A phenylalanine sits on a strand of our target, the ASCH domain-containing protein from Lactobacillus selangorensis, with its ring turned toward a 67-residue minibinder. Every structure and outcome we look at is computed, and none is measured by experiment.

Here is the target: MLLDQYNFSQITGGHERIVARLYDDTTSRIKQNDLIFFTVLPDRNKRLVVIAQDLKQFPNFKELFAHYTAQEVGGAPGESAEELATNMARYYTPEQINENGVIAIRVNPVASL

And here is the starting binder: FNEKNLKLKKIIIKIKPKDNGESIFEQALKMLKEFNKLADELGAVSAIVRAKPGNFIELTAAVPVEN

A model of the two together, with the target as the first chain:
């Protein structure tokens, strides 16, 4: 899965611990205690391995981001669930979200490669 | 950049855990490190490793179809 440099630094720093993704063929297969391989952008030569600690599905990103604090989902302090959900339009269409739903993956970093 | 428009294929690799004093977690991480050497060449967009004690270690990866 892909991860930007900001989210990489927030996860490794212990601030961000919830990864929000579309519930698709890949993310639907993730189970507790799986190791997940992230490629860090734009470098692509840097990778992060995390362990999946917990999984929770939501109908959309607004409900997902309302469930967690902004910091733990990689948002700026005080960023609203609506602002965070609007930013997800960079990655997903409204149609994809409505058809599939979304997933919150609680992660803990275990290695950088 | 839009990975959702790529045609993807799934690669599955299963190995039996070795009884060599390493934990199943250490062996799973080694499997990922070996896969990492190929990830750039394959253009891998995802990889998940599942390890159960007493079972197998399974890597599932999504890579682009070469077309």

That ring is the target's Phe37. The binder's first helix lies over it, while the binder's second strand pairs with the backbone of target Leu35 and Phe37. Binder Asp40 forms a salt bridge with target Arg47, and binder Arg50 with target Asp34. All mutations are in the binder, and we compare each mutant with the running best, which for now is this starting design.

## Mutant 1: positions 4 and 62

We begin with Lys4Ser + Ala62Phe, which is predicted to bind far better. In the binder's opening loop, Lys4 only grazes target Gln96, whereas serine hydrogen-bonds to target Asp24 and rests against Tyr92. On the third strand, phenylalanine reaches target Thr26 and Arg29, where alanine has no lasting contact. Binder Asn2 also picks up target Tyr91. Either mutation could account for the gain, and we carry both forward.

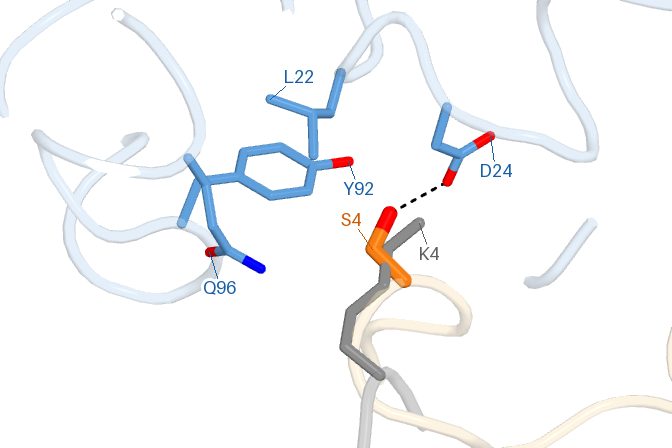
Lys4Ser, with the old side chain in gray, the new one in orange, and target Leu22, Asp24, Tyr92 and Gln96 in blue. In every panel, a dashed line is a polar contact in that particular model; some don't hold up in repeat predictions, and the text doesn't count them.

## Mutant 2: positions 8 and 62

With Leu8Gly + Phe62Trp, predicted binding is far worse. Tryptophan keeps target Thr26 but loses Arg29, so a bigger ring buys no extra reach. Glycine gives up a faint contact with Thr26 and may loosen the binder's first strand, since it makes a backbone more flexible. We cannot separate these effects.

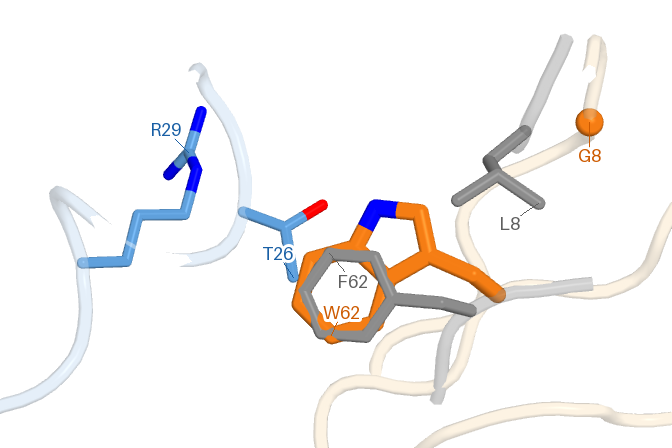
Leu8Gly + Phe62Trp beside target Thr26 and Arg29.

## Mutant 3: positions 1, 2 and 36

Next, Phe1His + Asn2Arg + Asn36Glu is predicted to bind worse. The more polar histidine lets go of target Leu2 and Leu41. Arginine stays against target Tyr91, but loses the hydrogen bond to its backbone and the contact with Tyr92. In the helix, glutamate trades target Phe37 for Arg47, without forming the salt bridge you might expect.

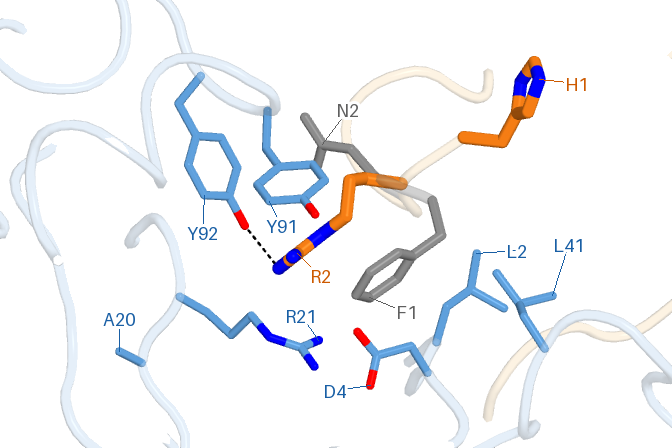
Phe1His + Asn2Arg among target residues including Leu2, Leu41, Tyr91 and Tyr92.

## Mutant 4: positions 6, 48 and 50

Leu6Lys + Ile48Phe + Arg50Glu is predicted to bind far worse. This mutant cannot be placed reliably on the target, so we reason from the running best. There, binder Leu6 has no stable contact, Ile48 sits against target Ile30 and Asp34, and Arg50 pairs with that aspartate. Glutamate would bring negative charges together, a plausible cause, though the bulkier phenylalanine may contribute.

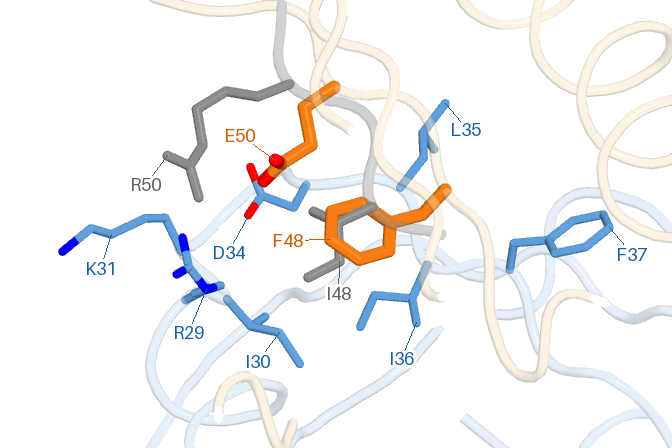
Ile48Phe + Arg50Glu laid onto the earlier design's pose, near target Ile30, Lys31 and Asp34.

## Mutant 5: positions 36 and 44

For Asn36Gln + Ala44Thr, the prediction is worse binding. Like glutamate before it, glutamine keeps target Leu113 but shifts from Phe37 to Arg47, so a longer side chain may fit less well here. Threonine only brushes target Thr39, and its neighbor, binder Val45, loses a backbone hydrogen bond to that residue.

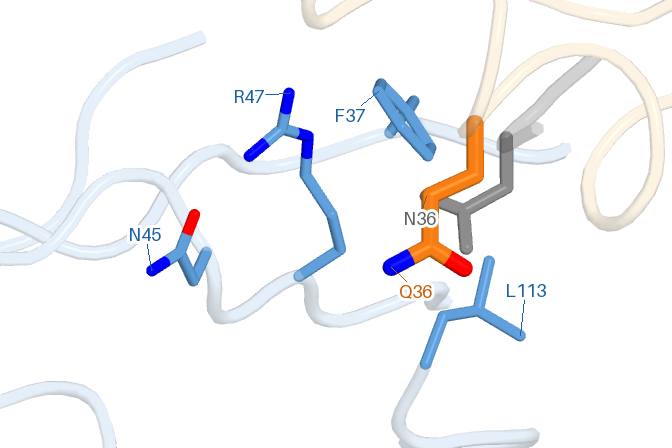
Asn36Gln with target Phe37, Asn45, Arg47 and Leu113.

## Mutant 6: positions 17, 39 and 61

Now take Pro17Lys + Ala39Leu + Ala61Ile, which is predicted to bind far better. In the helix, Ala39 touches only target Phe37, while leucine spans Phe37 and Arg47, probably filling spare room with nonpolar surface. The backbone of binder Ala44 also gains a hydrogen bond to target Arg47. Positions 17 and 61 make no lasting target contact before or after, but could act through the binder's fold. All three mutations join the running best.

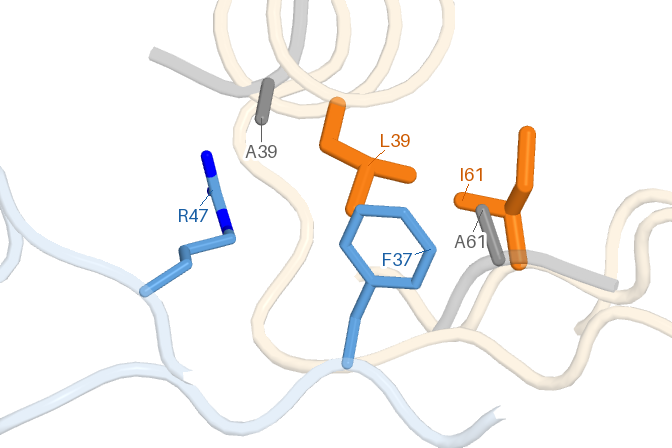
Ala39Leu + Ala61Ile, shown with target Phe37 and Arg47.

## Mutant 7: positions 32 and 49

Leu32Phe + Val49Leu is expected to bind worse. Binder Leu32 lies against target Phe37 and Val49, and phenylalanine adds Leu35, Ala111 and Leu113. The new leucine on the strand keeps valine's contacts. However, binder Phe25 comes away from target Leu35 and Ile51, so extra bulk in one place may unseat the helix in another.

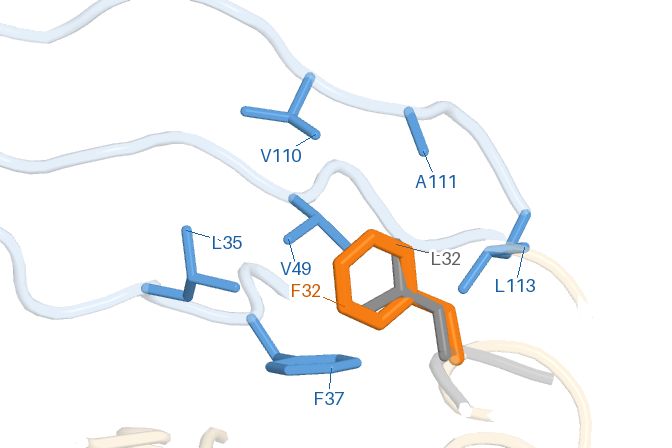
Leu32Phe among target Leu35, Phe37, Val49, Ala111 and Leu113.

## Mutant 8: positions 45 and 63

Val45Ile + Val63Ile is predicted to bind better. On the second strand, Ile45 retains the contact with target Leu2 and the backbone hydrogen bond to Thr39, but drops the backbone pairing with Met1. Binder Phe1 gains contact with target Leu2, while position 63 still has no steady partner on the target. The contacts do not clearly explain the gain. We keep both isoleucines.

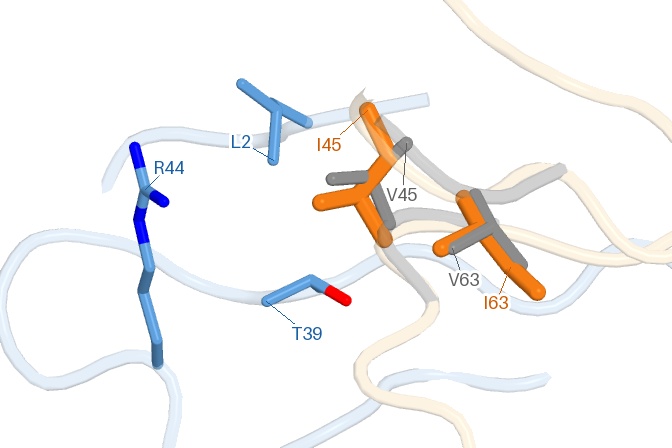
Val45Ile + Val63Ile, shown with target Leu2, Thr39 and Arg44.

## Mutant 9: positions 40 and 50

With Asp40Ala + Arg50Tyr, modelled binding is far worse, and no dependable arrangement of the complex emerges. In the running best, these positions form salt bridges to target Arg47 and Asp34, respectively. Neither replacement is charged, so losing those pairings is the likely explanation, although we cannot say which matters more.

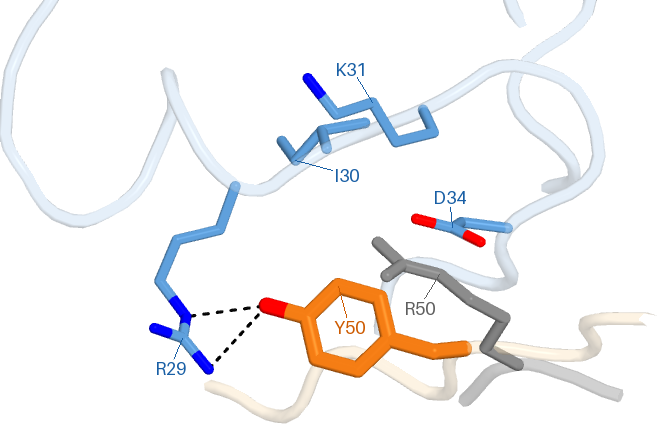
Arg50Tyr laid onto the earlier design's pose, beside target Arg29, Ile30, Lys31 and Asp34.

## Mutant 10: positions 1, 44 and 50

Phe1Met + Ala44Met + Arg50Leu is predicted to bind far worse. Leucine touches target Arg29, but cannot reproduce arginine's hydrogen bond to that backbone or its salt bridge with Asp34. Methionine at position 1 keeps target Leu2 and Leu41 and loses Tyr91. At position 44, the backbone hydrogen bond to target Arg47 fades to a glancing contact.

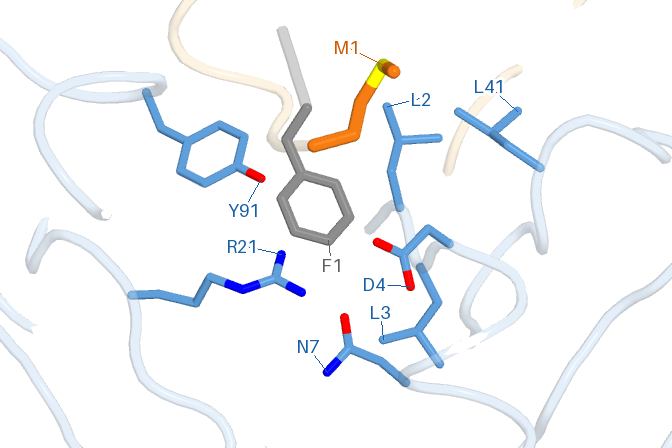
Phe1Met with target residues including Leu2, Leu41 and Tyr91.

## Mutant 11: positions 40 and 47

For Asp40Asn + Ala47Gly, we get far worse predicted binding. Asparagine reduces the salt bridge with target Arg47 to a hydrogen bond. Glycine keeps the backbone pairing with target Phe37, but has no methyl group to set against the ring, and binder Phe35 and Val49 leave that ring too. Both the missing charge and the thinner packing may be responsible.

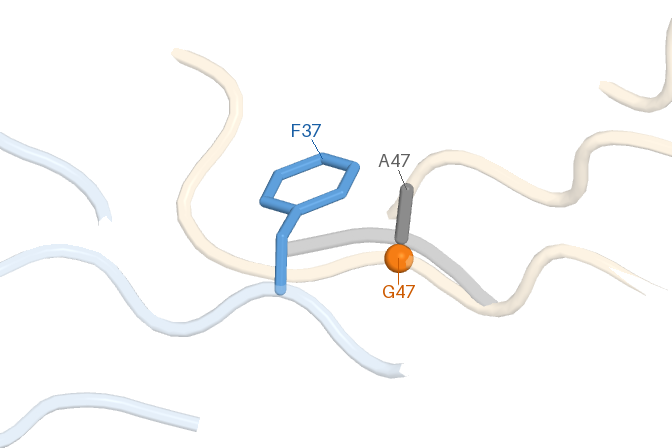
Ala47Gly next to target Phe37.

## Mutant 12: positions 32 and 40

Leu32Asp + Asp40Ala is expected to bind far worse. Aspartate abandons leucine's contacts with target Phe37 and Val49 and touches only Leu113, presumably because burying a charge on this greasy patch is costly. Meanwhile, alanine hardly reaches target Arg47, and the salt bridge is gone.

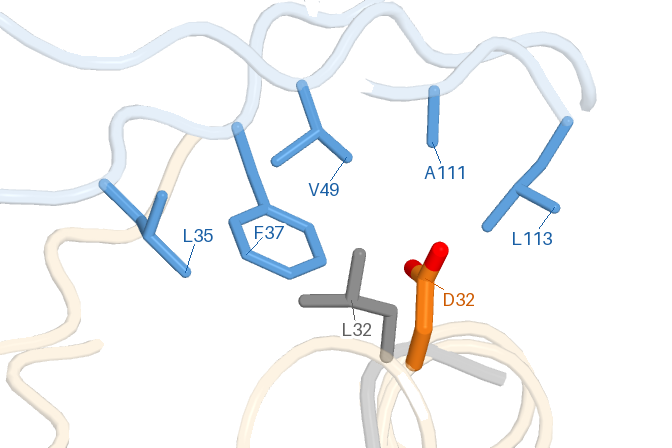
Leu32Asp with target Leu35, Phe37, Val49, Ala111 and Leu113.

## Mutant 13: positions 33, 47 and 50

Then comes Lys33Val + Ala47His + Arg50Phe, predicted to bind far worse, with no trustworthy placement to inspect. In the running best, binder Lys33 merely skims target Leu113, so suspicion falls on the other mutations. Histidine may crowd target Phe37 where alanine fits, and phenylalanine offers no charge to target Asp34.

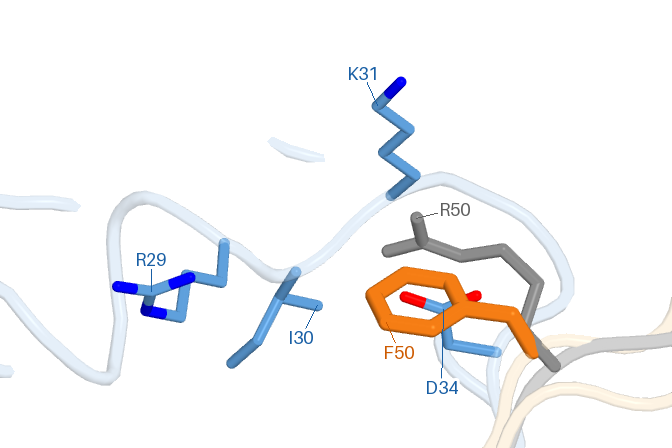
Arg50Phe laid onto the earlier design's pose, near target Arg29, Ile30, Lys31 and Asp34.

## Mutant 14: positions 32, 48 and 50

With Leu32Arg + Ile48Lys + Arg50His, the design is predicted to bind far worse. Lysine takes over the salt bridge to target Asp34, but gives up isoleucine's contact with Ile30. Histidine hydrogen-bonds to Asp34 and loses the backbone of target Arg29. In the helix, arginine keeps target Phe37 and swaps Val49 for Leu113. Pairing a charge with Asp34 is evidently not enough to offset these changes.

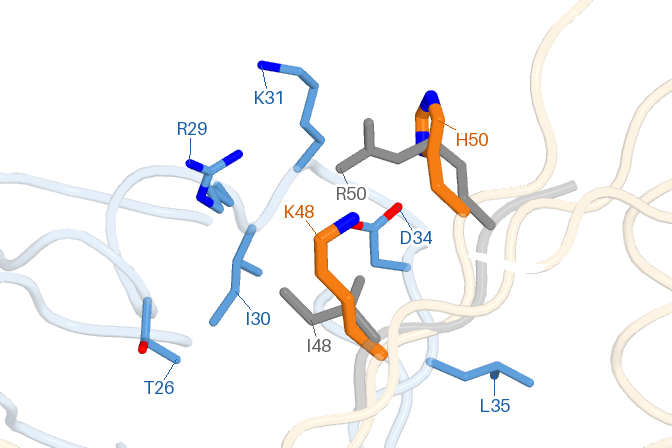
Ile48Lys + Arg50His facing target Arg29, Ile30, Lys31 and Asp34.

## Mutant 15: positions 1 and 46

Phe1Tyr + Ser46Asn gives far worse computed binding. Tyrosine keeps target Leu2 and Leu41 but loses Tyr91, and asparagine preserves serine's contacts with target Met1. Farther off, binder Glu3 loses its salt bridge to target Arg21, and the helix's contacts rearrange. The modest local changes do not explain so large a drop.

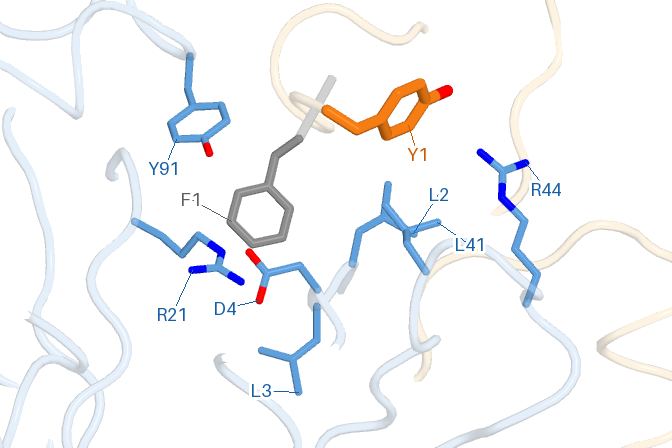
Phe1Tyr among target residues including Leu2, Arg21, Leu41 and Tyr91.

## Mutant 16: positions 1 and 10

Phe1Met + Lys10Ile is predicted to bind about as well as the running best. This time methionine keeps target Leu2 and Tyr91, and exchanges Leu41 for Leu3, Asp4 and Arg21. On the first strand, isoleucine stays against target Arg29 while removing lysine's nearby positive charge. The mutations may each be neutral or may cancel out, and neither is kept.

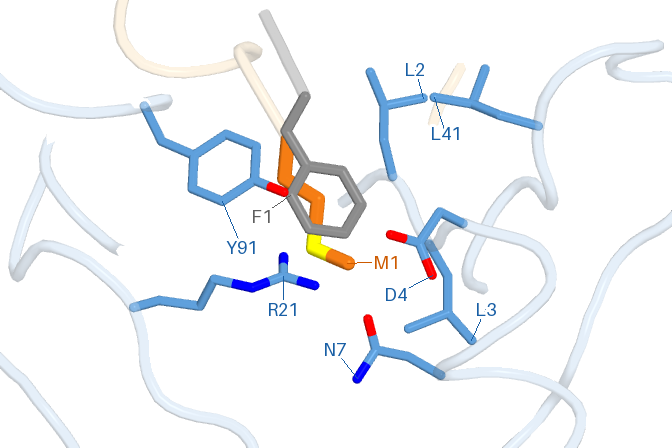
Phe1Met with target Leu2, Leu3, Asp4, Arg21, Leu41 and Tyr91.

## Mutant 17: positions 1 and 47

For Phe1Leu + Ala47Leu, predicted binding is far worse. Leucine at position 1 leaves target Leu2 and Leu41 for Leu3, keeping Tyr91. At position 47, leucine still pairs with and touches target Phe37, but binder Phe35 loses that ring and binder Leu32 loses target Val49. The larger side chain may be wedging the helix away.

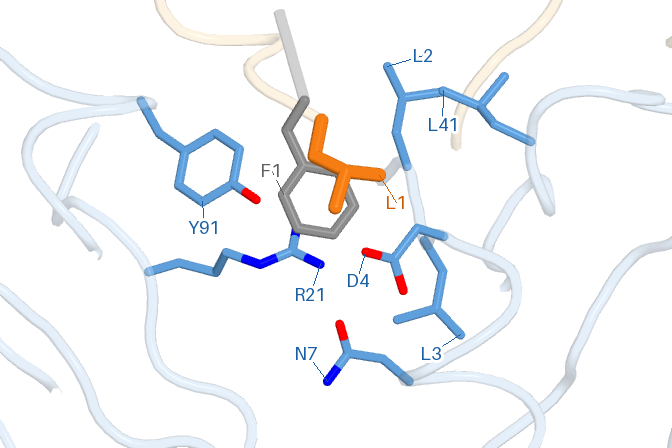
Phe1Leu near target Leu2, Leu3, Leu41 and Tyr91.

## What this target wants

Our best design overall is mutant 8, which carries Lys4Ser + Pro17Lys + Ala39Leu + Val45Ile + Ala61Ile + Ala62Phe + Val63Ile. It is predicted to bind far better than the start, with a confidently modelled interface.

Here is its sequence: FNESNLKLKKIIIKIKKKDNGESIFEQALKMLKEFNKLLDELGAISAIVRAKPGNFIELTIFIPVEN

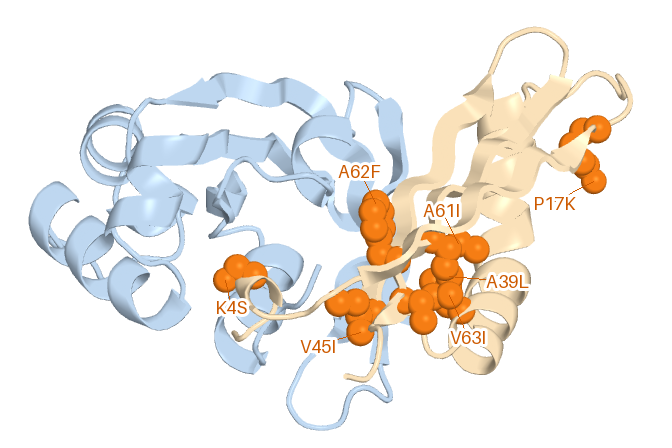
The whole final complex, with the target in pale blue, the binder in pale orange, and side chains that differ from the start as orange spheres.

The predictions favor a binder that pairs a strand with the target and surrounds target Phe37 with nonpolar side chains. Binder Ala47 and Val49 supply the backbone pairing, and Leu32, Phe35 and Leu39 cover the ring from the helix. Binder Phe25 and Ile48 extend the packing. Fit seems to matter more than bulk, since alanine at 47 and leucine at 32 outlast every alternative tried.

Around that core, the predictions favor matched charges, with aspartate at binder position 40 for target Arg47 and arginine at 50 for target Asp34. At the edges, they favor a small polar serine at 4, phenylalanine at 62 against target Thr26 and Arg29, and hydrophobic side chains at 1 and 45 against target Leu2.

They argue against removing those salt bridges, putting a charge or an aromatic ring at 32, lengthening Asn36, and shrinking or enlarging Ala47. Because every mutant combines mutations, each of these preferences remains an inference about predicted binding.